Designing a nanobody against a head-closure protein

The target was a head-closure protein, and the sequence used may represent only one domain of it.

Target sequence: MKKAKISKEIIVIIKATKKPVTIEAVLWDKSGRSQGAMGNFLPSSNRRLDYSNCGTGDCPELYIVTLEGDMHVSVGDYVIKGVQGEFYPCKPDIFKATYDFKEEE

The site was a surface made up of helix, strand and loop segments, and the binder was a nanobody (VHH).

Starting binder sequence: QVQLQESGGGLVQAGGSLRLSCAASGSISSMDWAGWYRQAPGKQREFVAISLDDFTDYAGSVKGRFTISRDNAKNTVYLQMNSLEPEDTAVYYCNVRDGSTHYWGQGTQVTVSA

Predicted starting complex, target first:
Amino acid sequence: MKKAKISKEIIVIIKATKKPVTIEAVLWDKSGRSQGAMGNFLPSSNRRLDYSNCGTGDCPELYIVTLEGDMHVSVGDYVIKGVQGEFYPCKPDIFKATYDFKEEE
Amino acid sequence: QVQLQESGGGLVQAGGSLRLSCAASGSISSMDWAGWYRQAPGKQREFVAISLDDFTDYAGSVKGRFTISRDNAKNTVYLQMNSLEPEDTAVYYCNVRDGSTHYWGQGTQVTVSA
Repeated sequence: MKKAKISKEIIVIIKATKKPVTIEAVLWDKSGRSQGAMGNFLPSSNRRLDYSNCGTGDCPELYIVTLEGDMHVSVGDYVIKGVQGEFYPCKPDIFKATYDFKEEE
Repeated sequence: QVQLQESGGGLVQAGGSLRLSCAASGSISSMDWAGWYRQAPGKQREFVAISLDDFTDYAGSVKGRFTISRDNAKNTVYLQMNSLEPEDTAVYYCNVRDGSTHYWGQGTQVTVSA
């Protein structure tokens, strides 16, 4: 990959193919199992669990904490640990379309 | 119906300890979720601690000082409160989920004097 010398006349659209990487992810479904797995996977400095509505049975709400703000994790999302150690949510249909993953035993 | 009975509240000096208990009775089949909330005068009720299977979590203000535990054979959840501060003064409520139904206790007063 060559570094381009940038000028007003040379800024162009490029085509690139993403290098394959293996990542770690945890499914969020608000179950006790997913809460436990997420507690071991997503460090406390990178998460906020909101228990304010737990009296209604639909809790907790999960947020990924970043320097740019909190990102809500919806039921069914996967929380991905990226190659640089960053965490982000991924919708289930996008996750299944973009990653091969093996069934756990 | 399920009934929750809290106990263990009272008056204690700052730096002291209390242990709260919440016993569930009635037609309870399981306690998959059990937790503690508190409400100080003039404030909204706030989360304190949760126990869900092997997972526990705490409000930041009590982490390291409070410990939630449970005895499923007795359908009882506990809150061990150490190094109490005047700011911990509140009515403490337990909340238990059995299936899709949540139950609340009547609350127990904890007062921490300076």

All complexes were modeled, and the binding outcomes were predictions drawn from those models, not measurements. Residues are numbered sequentially along each chain, not by an antibody scheme.

In the starting model, binder residues Y37, F47, I50 and D57 gathered around target Y51. Binder L52 and F55 lay against the target helix near Q35, while binder W33, H102 and W104 met the target stretch from C54 to C59. Each step was made on the best design so far, called the parent sequence, and compared with it.

Step 1. The change was W to F at position 33, in CDR1, where the tryptophan had rested against target C54 and C59. Against the parent sequence, this was predicted to give a poorer binder, and it was dropped. The variant could not be placed reliably on the target. The smaller ring may have covered the cysteines less well.

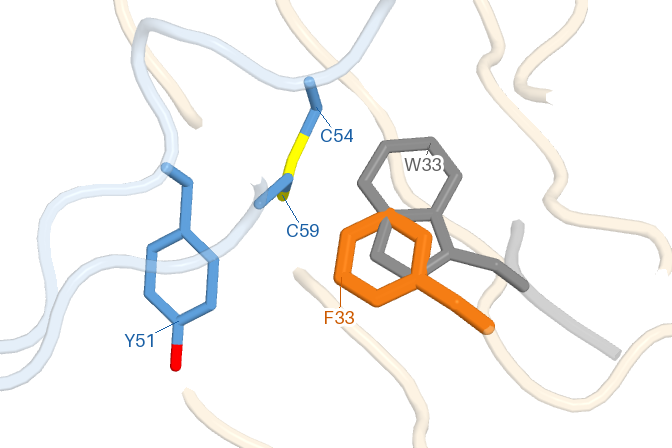
W to F at binder position 33, with the old side chain in gray, the new one in orange, and target Y51, C54 and C59 in blue. Here and below, any dashes link polar atoms that lie close in one sampled model; the description keeps to bonds found in a majority of the models.

Step 2. The change was D to E at position 53, in CDR2, where the aspartate had only grazed target G32. The computed verdict was roughly neutral for binding, so the parent stayed. The glutamate found no consistent partner, suggesting that a longer acidic side chain added little here.

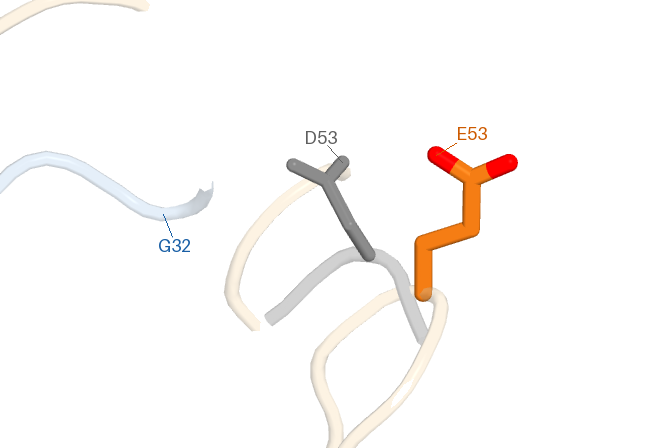
D to E at binder position 53, shown with target G32.

Step 3. The change was F to S at position 55, in CDR2, where the ring had leaned on target Q35. For binding to the target, this was predicted to be detrimental, and F55 was kept. No dependable pose emerged. Serine probably offered too little surface to replace the ring against the helix.

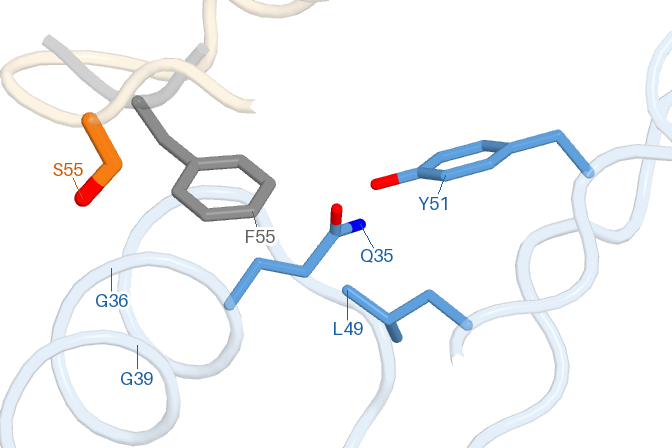
F to S at binder position 55, with target Q35, G36, G39, L49 and Y51.

Step 4. The change was I to R at position 50, in CDR2, where the isoleucine had sat against target Y51. With it applied, binding was expected to weaken, and the parent was retained. The model gave no trustworthy contacts, but a long, charged side chain was plausibly a poor substitute for compact hydrophobic packing beside the tyrosine.

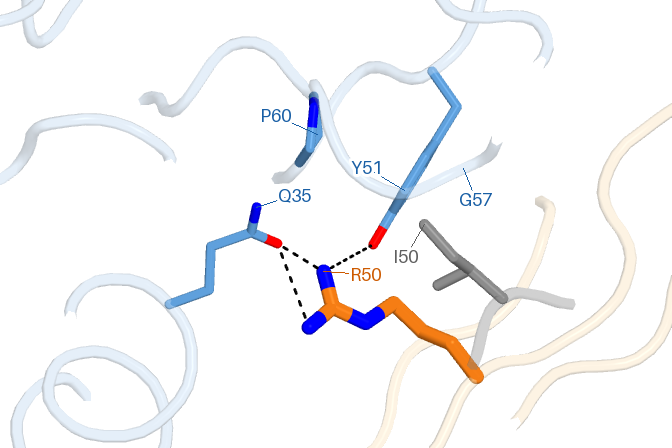
I to R at binder position 50, with target Q35, Y51, G57 and P60.

Step 5. The change was D to S at position 57, in CDR2, where the aspartate had both touched target Y51 and hydrogen-bonded to it. The variant was predicted to bind less well than the parent sequence and was set aside. Its placement was uncertain. Serine can form hydrogen bonds, but it may have lacked the reach or charge for this one.

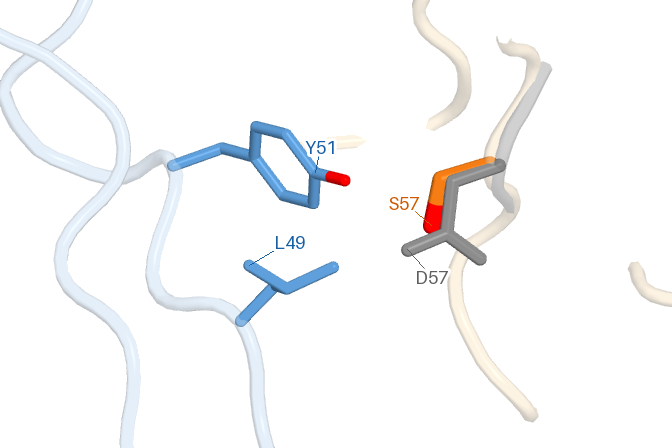
D to S at binder position 57, with the variant laid onto the parent's pose beside target L49 and Y51.

Step 6. The change was H to Y at position 102, in CDR3. The histidine had hydrogen-bonded to the backbone of target C54 and lain over target G55 and G57. The predicted effect on binding was about neutral, and H102 stayed. Tyrosine still covered the glycines without that hydrogen bond, so a flat ring over this stretch may have mattered more than the bond.

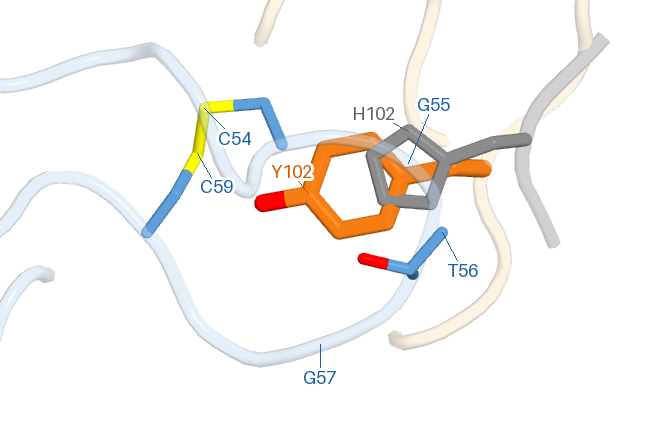
H to Y at binder position 102, with target C54, G55, T56, G57 and C59.

Step 7. The change was F to E at position 55, replacing the ring next to target Q35. For binding, this was predicted to be strongly detrimental, and it was discarded. The complex had no reliable arrangement. Together with step 3, this suggested that the position favored a large nonpolar surface, with a partly buried charge perhaps adding a further cost.

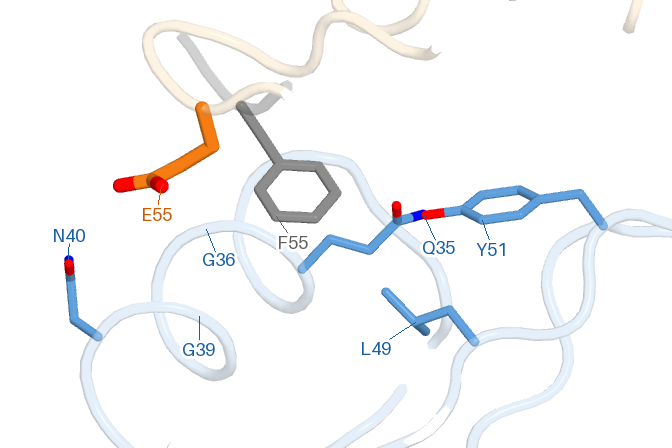
F to E at binder position 55, with target Q35, G36, G39, N40, L49 and Y51.

Step 8. The change was D to G at position 57, whose aspartate had hydrogen-bonded to target Y51. The hold on the target was expected to weaken, so D57 remained. No pose could be trusted. Glycine left no side chain to meet the tyrosine and may also have loosened the local backbone.

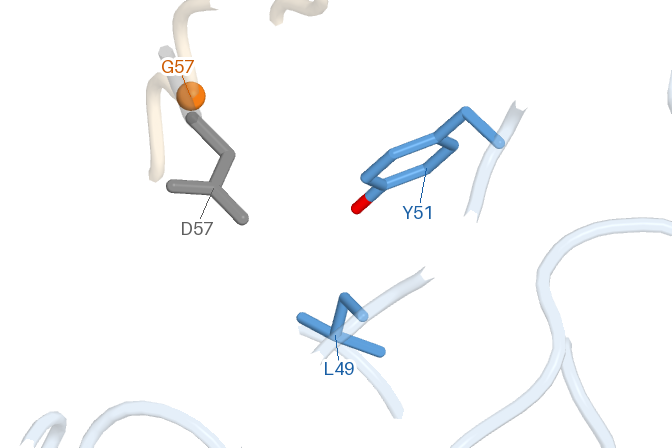
D to G at binder position 57, shown with target L49 and Y51.

Step 9. The change was R to L at position 97, in CDR3, where the arginine had made only glancing contact with target G57. Compared with the parent sequence, this was predicted to give a far poorer binder, and it was not kept. The variant had no well-defined placement, and so faint an original contact did not explain so large a loss.

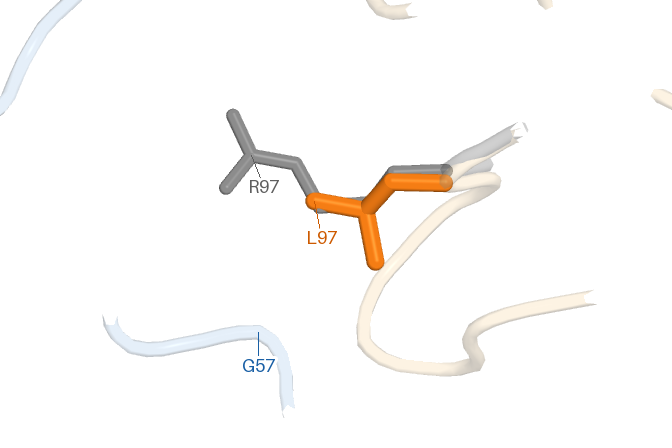
R to L at binder position 97, with the variant laid onto the parent's pose near target G57.

Step 10. The change was R to N at position 97, the residue that had brushed target G57. The computed verdict was destabilizing for binding, and the parent stood. Again the pose was unresolved. The loss was milder than with leucine, which hinted that a polar residue was easier to accommodate here than a hydrophobic one.

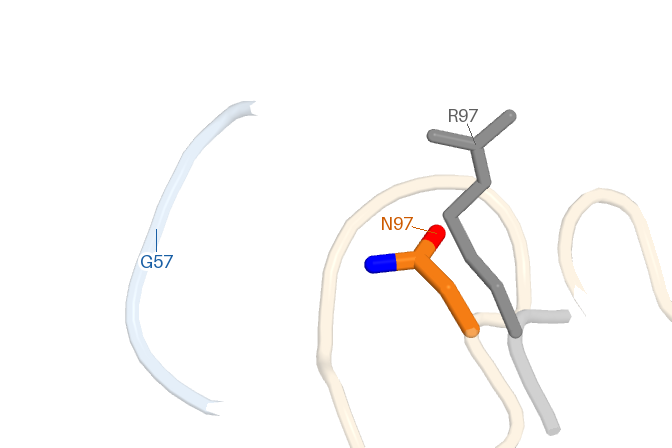
R to N at binder position 97, shown with target G57.

Step 11. The changes were L to P at position 52 and F to W at position 55, both in CDR2. The leucine had touched target G32 and Q35, and the phenylalanine target Q35. For binding, the pair was predicted to be beneficial, and the variant became the parent sequence. P52 kept the leucine's partners, while W55 lay across target G36, G39, R47 and L49. Binder D32 also gained a hydrogen bond to the backbone of target G32, and binder D53 met target R33. Glycines leave a helix face open, which probably suited the broad indole, and proline may have stiffened the loop. This step could not divide the credit between them.

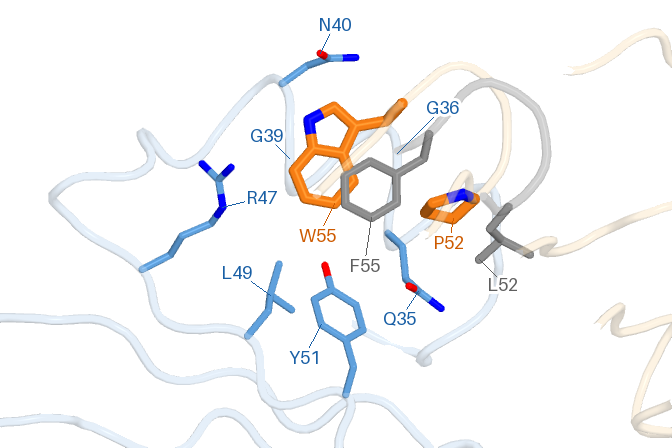
L to P at binder position 52 and F to W at position 55, with target residues including Q35, G36, G39, R47 and L49.

Step 12. The change was D to S at position 57, now on the new parent, where the aspartate still touched and hydrogen-bonded to target Y51. Binding was expected to weaken sharply, and the change was rejected. As in step 5, no credible pose was found. The altered CDR2 apparently had not relieved the need for aspartate here.

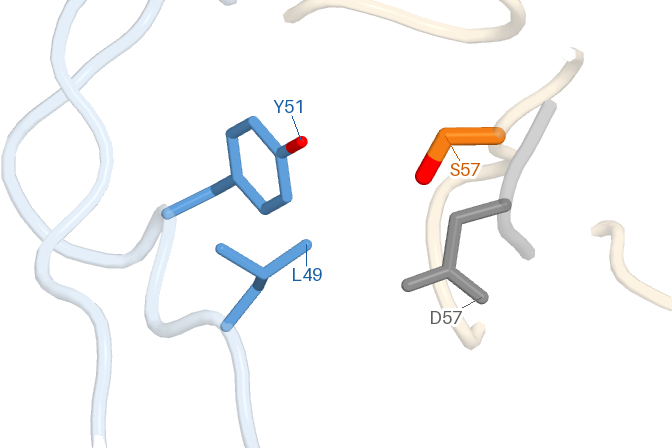
D to S at binder position 57, beside target L49 and Y51.

Step 13. The change was R to S at position 97, where the arginine in this parent had hydrogen-bonded to the backbone of target K30. The result was predicted to be a better binder than the parent sequence, and it was carried forward. Serine made no lasting contact with the target, so contacts did not explain the gain. A very small polar residue may have eased crowding in a way that leucine and asparagine could not, although those were tried on an earlier parent.

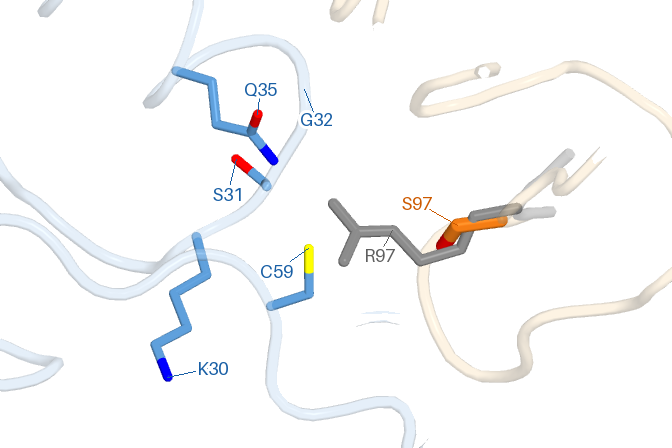
R to S at binder position 97, with target K30, S31, G32, Q35 and C59.

Step 14. The changes were W to P at position 33 and W to Y at position 55. W33 had covered target C54 and C59, and W55 had spanned target G36, G39, R47 and L49. The predicted verdict was heavily destabilizing for binding, and both tryptophans were kept. The model settled on no convincing complex. Either change could have cost packing surface, and their effects could not be separated here.

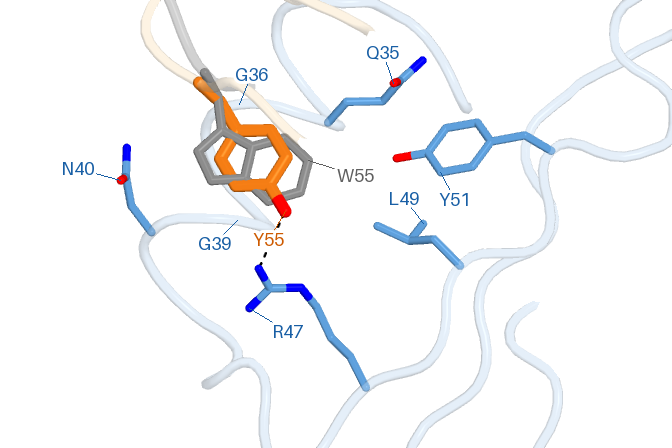
W to Y at binder position 55, with target residues including G36, G39, R47 and L49.

Step 15. The change was W to P at position 33 alone, replacing the indole beside target C54 and C59. This was predicted to be highly detrimental to binding, and the parent stayed. Proline only skimmed target Q35. Binder D32 came to rest on target G32 but lost its hydrogen bond there and its contact with target S31, and binder Y37 lost its bond to the backbone of target Y51. The tryptophan may have supported these neighbors, or proline may have distorted CDR1. This change alone could have accounted for the loss in step 14.

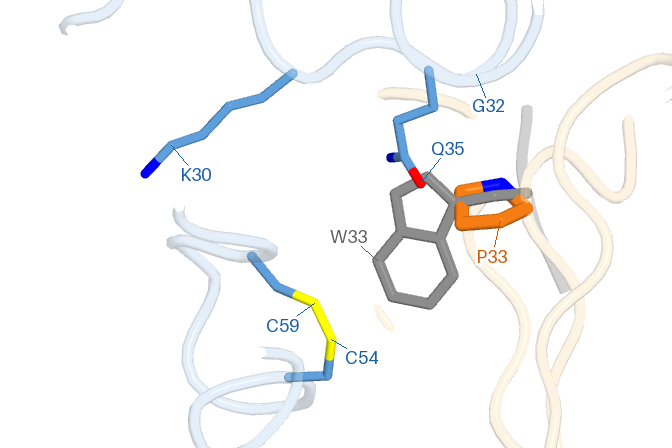
W to P at binder position 33, with target K30, G32, Q35, C54 and C59.

Step 16. The changes were W to S at position 33, which had contacted target C54 and C59, and D to W at position 57, which had hydrogen-bonded to target Y51. With both applied, binding was expected to weaken greatly, and neither was adopted. S33 had no regular partner, while W57 reached target G39, R47, L49 and Y51. Binder W55 gave up target R47 and L49 and picked up N40, and binder W104 gained target C54. The new tryptophan seemed to compete with W55 for the same surface, though the loss could not be assigned to either change.

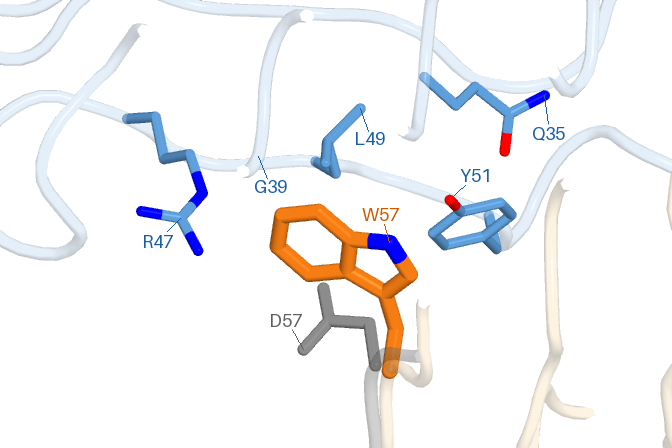
D to W at binder position 57, with target Q35, G39, R47, L49 and Y51.

Step 17. The change was W to F at position 55, where the indole had extended over target G36, G39, R47 and L49. Against the parent sequence, this was predicted to leave a much poorer binder, so W55 remained. Phenylalanine kept the other partners but no longer reached target L49. With P52 still present, this isolated the value of the tryptophan, whose larger ring probably served to bridge helix and strand.

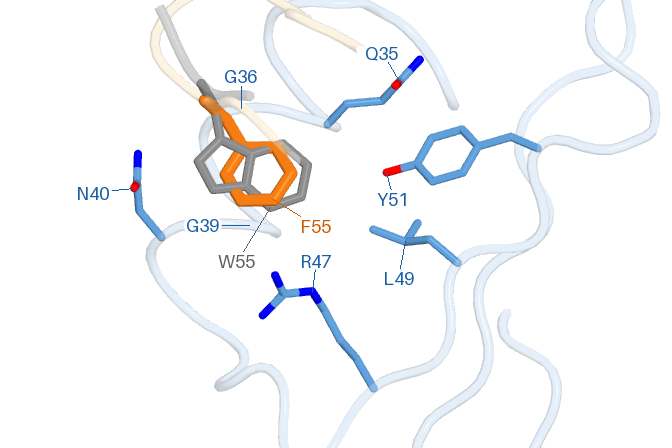
W to F at binder position 55, with target residues including G36, G39, R47 and L49.

Step 18. The change was D to Q at position 53, where the aspartate had lightly touched target G32 and R33. The computed verdict was stabilizing for binding, and the variant became the parent sequence. Q53 settled against both residues and formed a backbone-to-backbone hydrogen bond with target G32, while the backbone of binder D54 bonded to target N40. Since the similarly sized glutamate had been neutral, removing the charge may have let the loop sit closer, although step 2 used a different parent.

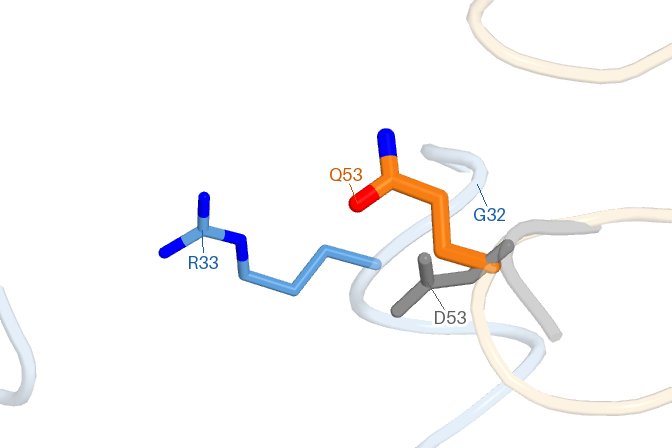
D to Q at binder position 53, shown with target G32 and R33.

The best design overall came from step 18. It carried L to P at position 52, D to Q at position 53, F to W at position 55 and R to S at position 97. It was predicted to bind far better than the starting design, and its interface was modeled with confidence.

Final binder sequence: QVQLQESGGGLVQAGGSLRLSCAASGSISSMDWAGWYRQAPGKQREFVAISPQDWTDYAGSVKGRFTISRDNAKNTVYLQMNSLEPEDTAVYYCNVSDGSTHYWGQGTQVTVSA

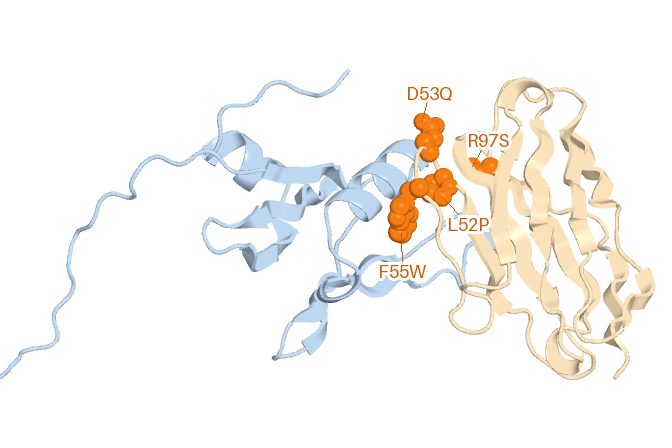
The whole final complex, with the target in pale blue, the binder in pale orange, and side chains that differ from the start as orange spheres.

Against this target, the predictions favored tryptophan at binder position 55, reaching from the helix glycines G36 and G39 to the target's strand residues R47 and L49, and tryptophan at position 33, beside target C59. Around target Y51 they favored a hydrogen-bonding aspartate at binder position 57 and a compact hydrophobic residue at 50. Binder Y37 and F47 also met this tyrosine, and W104 met target G55, but none of these was varied. Either histidine or tyrosine at position 102 could cover target G55 and G57.

The models also preferred an uncharged glutamine at binder position 53 and a small serine at 97, while proline at 52 fitted but was never tested alone. They disfavored smaller side chains at 33 or 55, glutamate at 55, arginine at 50, serine or glycine at 57, and leucine or asparagine at 97.